Engineer: What surface does the nanobody cover on this target, a tetratricopeptide repeat protein from Pseudomonadota?

Target: MRQVLEKLLQDGKDDALLRFTLGSICLQEADLETALAHVERAIAFDPDYSAAWKLRGAILHKLARFEEAIQVWREGRAVAERKGDLQAAKEIGVFLKRLERQCIAANRND

Starting nanobody: QVQLQESGGGLVQAGGSLRLSCAASGSISSSAIWGWYRQAPGKQREFVAISIGTFTDTAGSVKGRFTISRDNAKNTVYLQMNSLEPEDTAVYYCNVFTRGGAYWGQGTQVTVSA

Folding the sequences together gives this model.
């Protein structure tokens, strides 16, 4: 699927869903920097794209860029709440709380 | 949350045909990106087919034999498999990319006997 979507992108088919889809696939393939670039383009197309904000935080978390993941997920939760996407807001909230607890525990023990 | 359920798998002789279906539990936008993948025992999951808008494509190994189609009103994607070969034996998975996320089915077994 990735090669087909990349060809469509090269042919000028560029939108938020295509970028989000490529970001998801690149994350699955552990191509994390490419995944992040695609998801950032998805958000640039549509700043209210709750799922793209959630995915951006997940990619940053996989990159061990935890403070950035926290900031992205805080923004993503605010976006989801503002547009009434309560399920996305709850999911992001769970990830955010878990990561915040992890970072607090690491600071205390290290 | 979207759940996908594949159906239509089974045992078929070489040269035979099967039609797989994958139904979503809820409404799926016509802009969604649908795909079919397969995984044979001991192998990595491989791409089979994609549907995005009016565009479709299939992997080279199944080109001309497999056709993806969709019915947006039924929130369903299909895989028509013709001229089946023993090498097509695998678990077949559907997936969909929506604005809400990526979703995968549980898979359906296709077994092609010589």
């Amino acid at each position: 699927m990735r090669q087909v979507l990349e060809k469509l992108l090269q042919d000028g088919k560029d939108d938020a869903l295509l970028r989000f889809t490529l970001g998801s696939i690149c994350l699955q393939e552990a191509d994390l920097e490419t995944a992040l670039a695609h998801v950032e383009r998805a958000i640039a197309f549509d700043p209210d794209y709750s799922a793209a904000w959630k995915l951006r935080g997940a990619i940053l978390h996989k990159l061990a860029r935890f403070e950035e993941a926290i900031q992205v997920w805080r923004e993503g939760r605010a976006v989801a709440e503002r547009k009434g996407d309560l399920q996305a807001a709850k999911e992001i909230g769970v990830f955010l709380k878990r990561l915040e607890r992890q970072c607090i525990a690491a600071n205390r023990n290290d | 949350q979207v759940q996908l359920q594949e159906s239509g798998g089974g045992l078929v002789q070489a040269g035979g045909s099967l039609r797989l279906s994958c139904a979503a539990s809820g409404s799926i936008s016509s802009s969604a990106i649908w795909g079919w993948y397969r995984q044979a025992p001991g192998k990595q999951r491989e791409f089979v087919a994609i549907s995005i808008g009016t565009f479709t494509d299939t992997a080279g190994s199944v080109k001309g034999r497999f056709t993806i189609s969709r019915d947006n009103a039924k929130n369903t994607v299909y895989l028509q498999m013709n001229s089946l070969e023993p090498e097509d034996t695998a678990v077949y998975y559907c997936n969909v990319f929506t604005r809400g996320g990526a979703y995968w089915g549980q898979g359906t077994q296709v077994t092609v006997s010589a």

Analyst: It covers a largely hydrophobic helical face near the start of the target chain, including Met1, Val4, Leu5, Leu8, Leu17, Thr21 and Ile25, with Asp46 and Tyr49 on a neighboring loop. Numbering runs sequentially along each chain, without an antibody scheme. All structures and binding outcomes here are computed, and none is measured.

Engineer: Start in the binder's CDR2. Does Gly53→Asp improve, impair or maintain binding?

Analyst: It likely improves it, by prediction. Gly53 has no lasting contact, whereas Asp53 forms a salt bridge with the target's Lys13. A carboxylate suits that positively charged loop residue, which plausibly explains the gain. This becomes the baseline, the best design so far, on which further swaps are made.

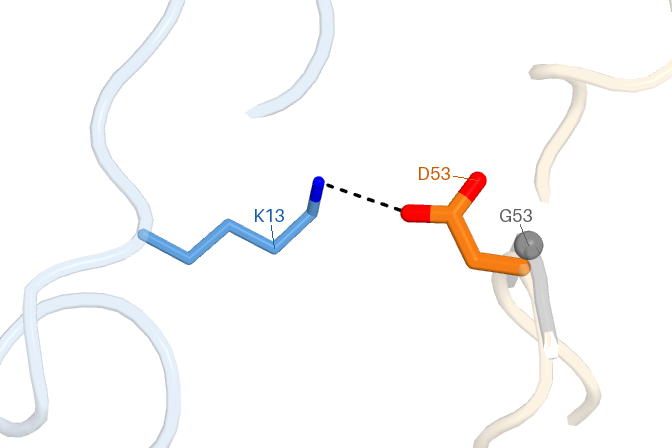
Gly53→Asp is shown near Lys13, with the old residue in gray, the new one in orange and target residues in blue. Here and below, any dashes link polar atoms that lie close in one sampled model; the discussion ignores those that don't recur across predictions.

Engineer: Is binding better after Ser31→Leu + Phe97→Gln?

Analyst: No, it's predicted to be far worse, with no reliable pose. In the baseline, Ser31 of CDR1 only grazes the target's Leu17, while Phe97 of CDR3 rests against Met1, Thr21, Ser24 and Ile25. Replacing that broad ring with a polar amide is the likelier problem, but this trial cannot separate the swaps.

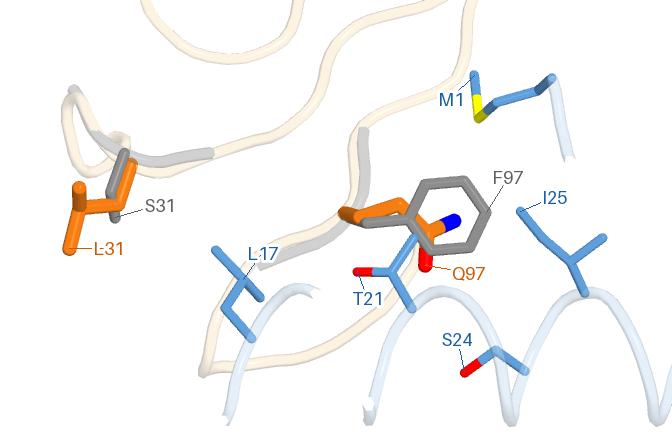
Ser31→Leu + Phe97→Gln is overlaid on the baseline pose, with target Met1, Leu17, Thr21, Ser24 and Ile25.

Engineer: Does Ser31→Leu + Asn95→Leu retain, exceed or fall short of the baseline's binding?

Analyst: It falls short in the prediction. Leu31 brushes the target's Leu17 as lightly as serine does. At the base of CDR3, Leu95 packs against the target's Met1, which asparagine hardly reaches, but the Asp53 salt bridge to Lys13 disappears. The added hydrophobic contact apparently doesn't compensate, though neither swap can be blamed alone.

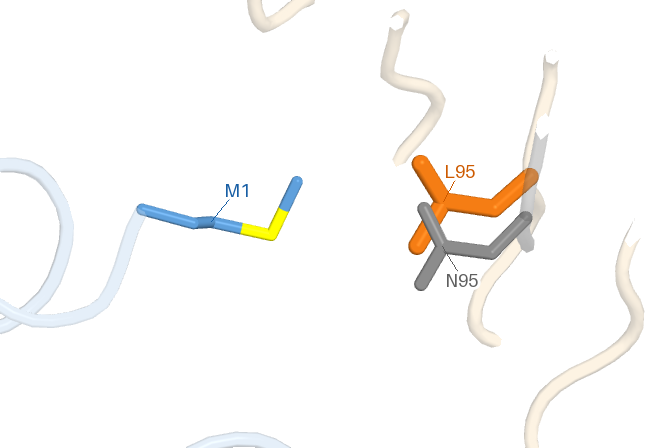
Asn95→Leu is shown beside the target's Met1.

Engineer: Is Ile33→Phe + Phe97→Arg a poorer binder than the baseline?

Analyst: Yes, it's predicted to be much poorer, and no dependable pose emerges. The baseline's Ile33, in CDR1, lies against the target's Thr21, next to the patch that Phe97 covers. A ring at 33 may crowd that spot, and arginine at 97 would bring a charge onto a largely nonpolar surface. Either could be responsible.

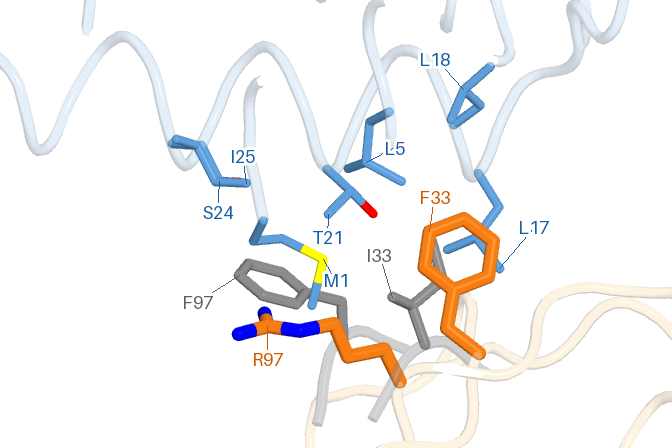
Ile33→Phe + Phe97→Arg is shown with target residues including Met1, Leu17, Thr21 and Ile25.

Engineer: Is the effect of Arg99→Val + Gly101→Met on affinity positive, negative or null?

Analyst: The computed effect is strongly negative, leaving the pose uncertain. In the baseline's CDR3, Arg99 makes a salt bridge with the target's Asp46, packs against Tyr49 and has a backbone hydrogen bond with that tyrosine. Valine has neither the charge nor the reach. Gly101, which skims the target's Phe20, also gains a long side chain, so the cause remains ambiguous.

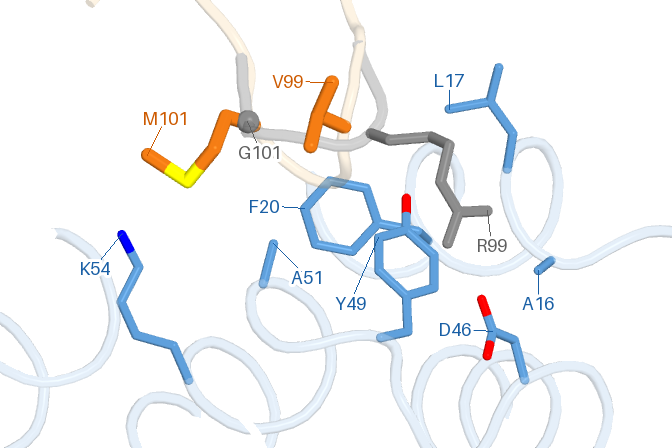
Arg99→Val + Gly101→Met is overlaid on the baseline pose, with target residues including Phe20, Asp46 and Tyr49.

Engineer: What would you estimate for Gly101→Arg alone?

Analyst: It likely impairs binding severely, and the model finds no convincing pose. Glycine's faint contact with the target's Phe20 seems too little to explain that. The loop may need glycine's flexibility, or there may be no room for a long side chain. Either reading also fits the methionine variant.

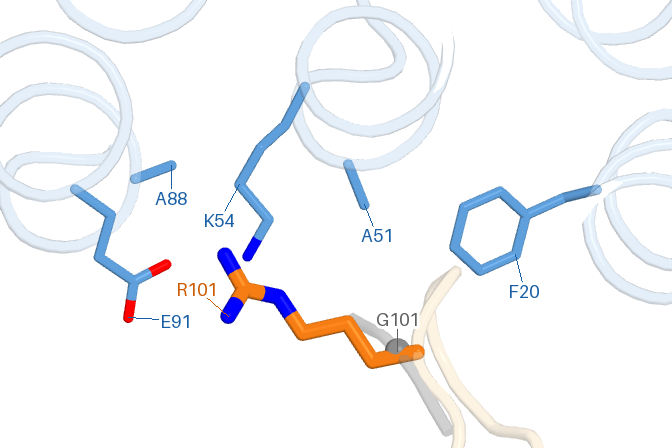
Gly101→Arg is overlaid on the baseline pose, with target residues including Phe20, Ala51 and Lys54.

Engineer: Is binding better after Ala102→Ile, or not?

Analyst: It's not; the prediction is worse. Ala102, in CDR3, has no regular partner. Isoleucine reaches the target's Phe20, but Arg99 loses its backbone hydrogen bond with Tyr49. The branched hydrophobic side chain may gain its contact by pulling the loop out of position.

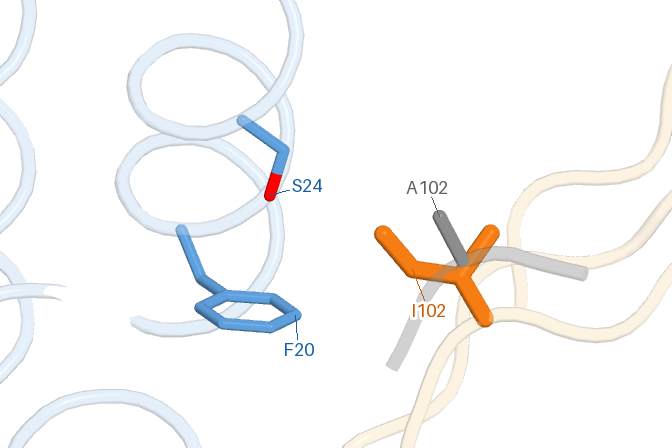
Ala102→Ile is shown near the target's Phe20 and Ser24.

Engineer: Where does Ile33→Lys + Asn95→Tyr stand against the baseline?

Analyst: Its predicted binding falls far short, with no trustworthy pose. Lysine puts a charge where isoleucine packs against the target's Thr21, and tyrosine adds a large ring where asparagine just touches Met1. Burying the charge or fitting the ring could each be costly, and the pair doesn't tell us which matters.

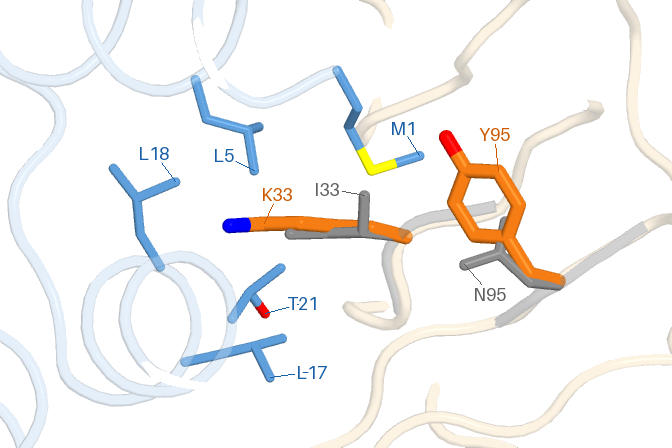
Ile33→Lys + Asn95→Tyr is overlaid on the baseline pose, with target residues including Met1, Leu17 and Thr21.

Engineer: Does Gly35→Thr make a poorer binder?

Analyst: Yes, a poorer one in the model. Threonine, at the end of CDR1, turns glycine's marginal contact with the target's Met1 into real packing. However, the binder's Ile50 loses Val4, Phe97 loses Ile25, and Arg99 loses its backbone hydrogen bond with Tyr49. The added bulk seems to act as a wedge between the surfaces.

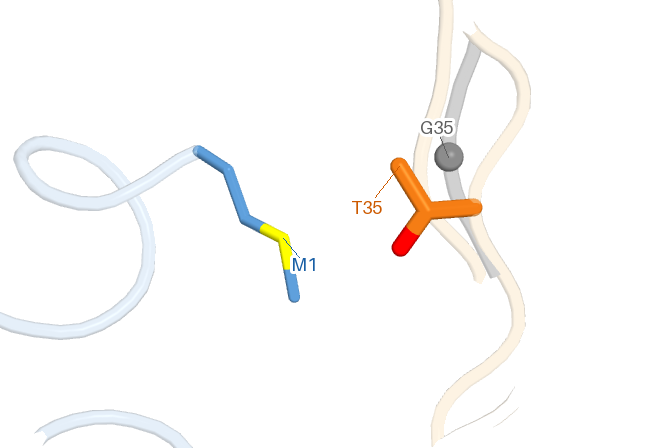
Gly35→Thr is shown beside the target's Met1.

Engineer: Is the effect of Asp53→Asn positive, negative or null?

Analyst: Negative, as predicted. Asparagine has nearly the same shape but no charge, and the salt bridge to the target's Lys13 gives way to no stable contact. The binder's Ile52 also stops packing against that lysine. With both glycine and asparagine faring worse than aspartate, the charge is probably what helps.

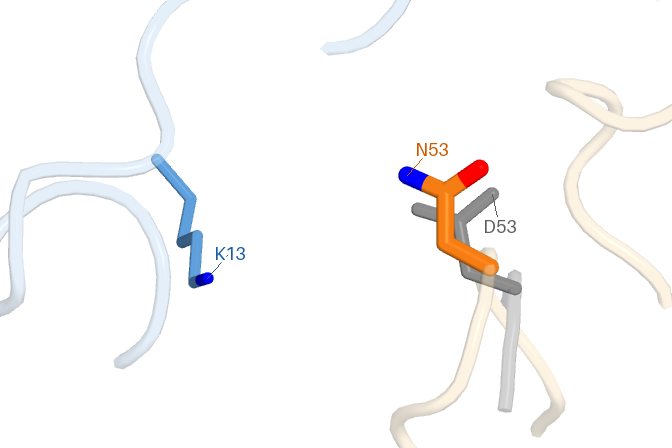
Asp53→Asn is shown near the target's Lys13.

Engineer: Estimate whether Phe97→Thr improves, impairs or maintains binding.

Analyst: It likely impairs it greatly; the prediction doesn't settle on a pose. Here the loss of phenylalanine is isolated. Threonine is presumably too short and polar to span the target's Met1, Thr21, Ser24 and Ile25 as the ring does.

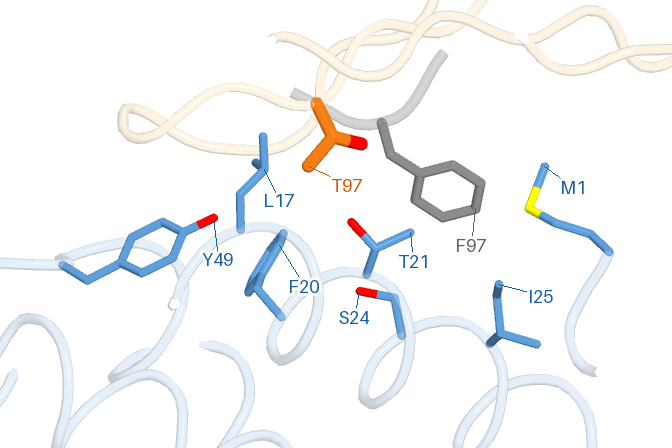
Phe97→Thr is shown with target residues including Met1, Thr21, Ser24 and Ile25.

Engineer: Is binding any better with Thr98→Lys?

Analyst: No, it's expected to be worse. Both side chains at this CDR3 position only graze the target's Leu17, Phe20 and Tyr49, so lysine gains no partner. Meanwhile, the neighboring Arg99 loses its backbone hydrogen bond with Tyr49. The branched threonine may help hold the loop's shape.

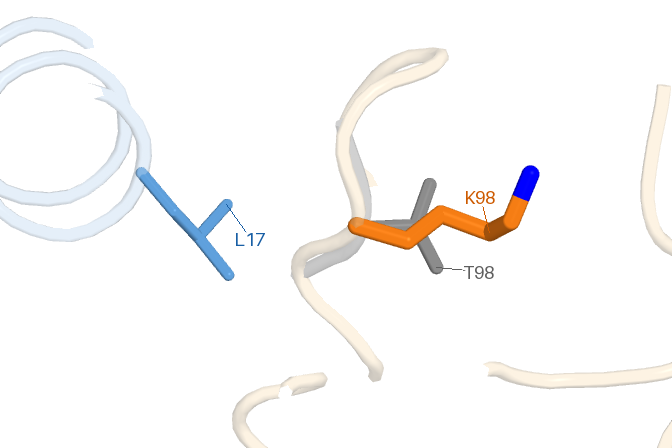
Thr98→Lys is shown near the target's Leu17.

Engineer: Does Ala102→Glu retain, exceed or fall short of the baseline's binding?

Analyst: It exceeds it in the prediction. Where alanine has no steady contact, glutamate forms a hydrogen bond with the target's Gln28. Unlike isoleucine, it appears to reach a polar partner without disturbing Arg99. The baseline now carries Asp53 and Glu102.

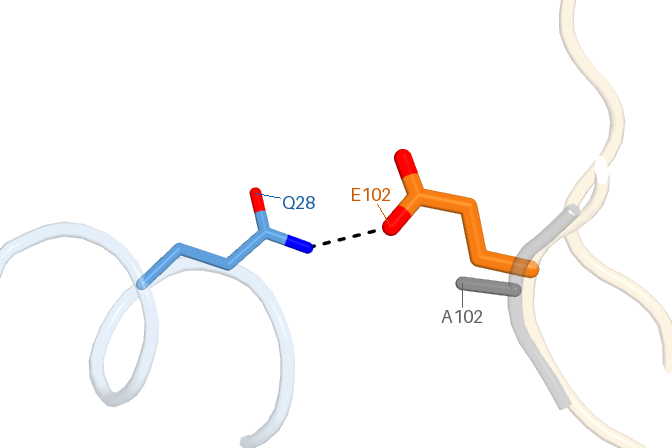
Ala102→Glu is shown near the target's Gln28.

Engineer: Is Ser31→Glu + Gly100→Arg a poorer binder than that baseline?

Analyst: No, it's predicted to be a better one. Glu31 packs against the target's Leu17, probably through its methylene groups, where serine only brushes it. In CDR3, Gly100 just touches the target's Ala51, while Arg100 lightly touches Phe20, Ala51 and Gln87. The binder's Arg99 also no longer sits close to the target's Lys83, which may relieve repulsion between positive charges. Neither swap earns the credit alone, and both join the baseline.

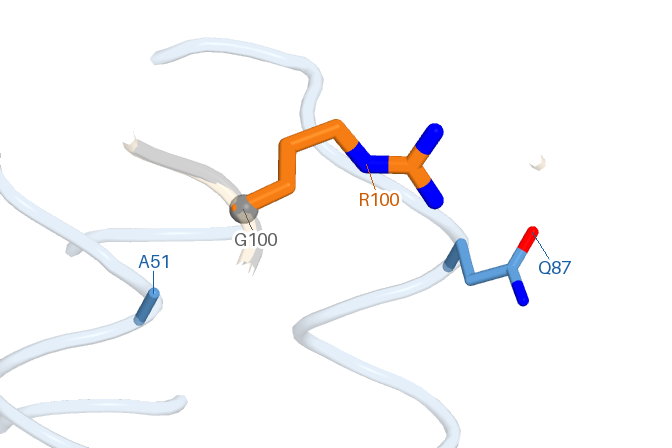
Gly100→Arg is shown near the target's Ala51 and Gln87.

Engineer: What sign does the effect of Phe97→Ser on affinity take?

Analyst: The predicted effect is strongly negative, with no credible pose. Phe97 now covers the target's Met1, Thr21 and Ile25, and serine offers almost no nonpolar surface in its place. As with threonine, a small hydroxyl side chain probably leaves that patch unfilled.

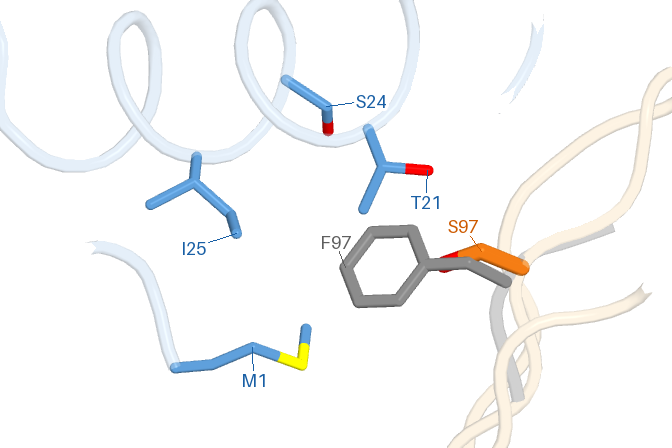
Phe97→Ser is shown with the target's Met1, Thr21, Ser24 and Ile25.

Engineer: Would Ile33→Val + Phe97→Leu improve, impair or maintain binding?

Analyst: It likely impairs it heavily, again without a reliable modelled pose. Ile33 lies against the target's Leu17 and Thr21, and Phe97 against Met1, Thr21 and Ile25. Both replacements are hydrophobic but smaller, so size and shape seem to matter too. The pair doesn't show whether either would be tolerated alone.

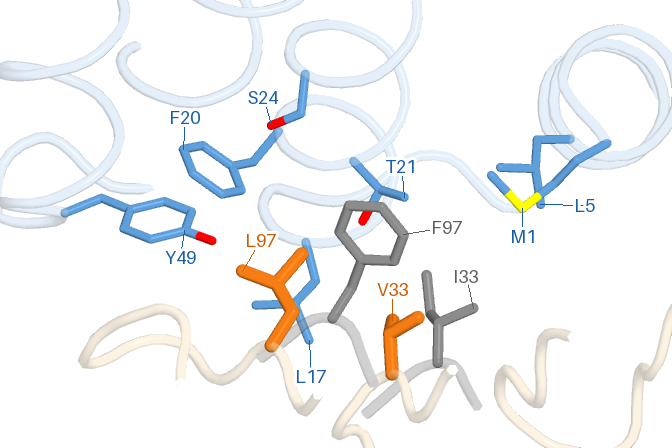
Ile33→Val + Phe97→Leu is shown with target residues including Met1, Leu17 and Thr21.

Engineer: Is binding better after Thr54→Asp?

Analyst: It's not better; predicted binding is about unchanged. Neither residue at this CDR2 position makes a lasting contact. Although it is next to Asp53, the extra negative charge finds no partner, and the baseline keeps Thr54.

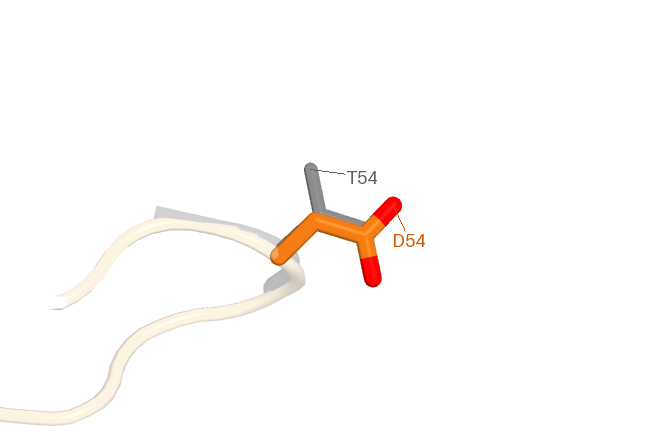
Thr54→Asp is shown with no target residue close enough to be drawn.

Engineer: Which design is best overall?

Analyst: The one with Ser31→Glu + Gly53→Asp + Gly100→Arg + Ala102→Glu. It is predicted to bind far better than the start, with moderate confidence in its interface.

Final nanobody: QVQLQESGGGLVQAGGSLRLSCAASGSISSEAIWGWYRQAPGKQREFVAISIDTFTDTAGSVKGRFTISRDNAKNTVYLQMNSLEPEDTAVYYCNVFTRRGEYWGQGTQVTVSA

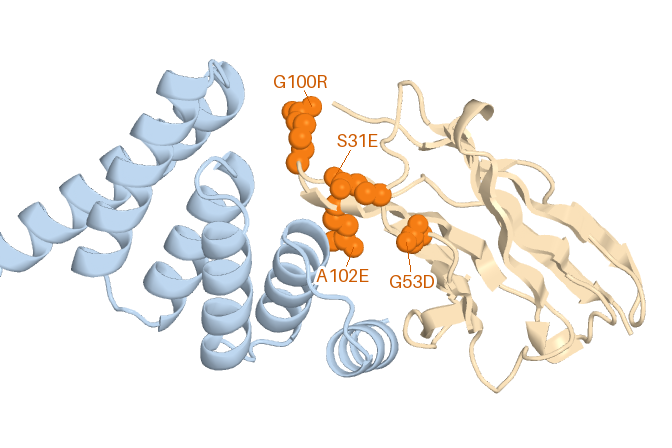
The whole final complex is shown with the target in pale blue, the binder in pale orange and the side chains that differ from the start as orange spheres.

Engineer: So what does this target want from a binder?

Analyst: The predictions favor a closely fitted hydrophobic center. The binder's Phe97 covers the target's Met1, Thr21 and Ile25, and every variant lacking it fares far worse. Ile33 meets Leu17 and Thr21, though it is never swapped alone. The binder's Tyr37, Phe47, Ile50, Ile52 and Phe55, all untested, together cover the target's Met1, Val4, Leu5 and Leu8.

Around that center, they favor polar side chains with specific partners: Arg99 for the target's Asp46 and Tyr49, Glu102 for Gln28, and Asp53 near Lys13, although that salt bridge is not among the final design's steady contacts. Glu31 and Arg100 are supported as a pair.

They disfavor small polar residues at binder position 97, added bulk at Gly35 and long side chains at Gly101. They also disfavor swaps such as Thr98→Lys and Ala102→Ile, which cost Arg99 its backbone hydrogen bond with Tyr49. A new hydrophobic contact is no predicted gain here when existing contacts are lost along with it.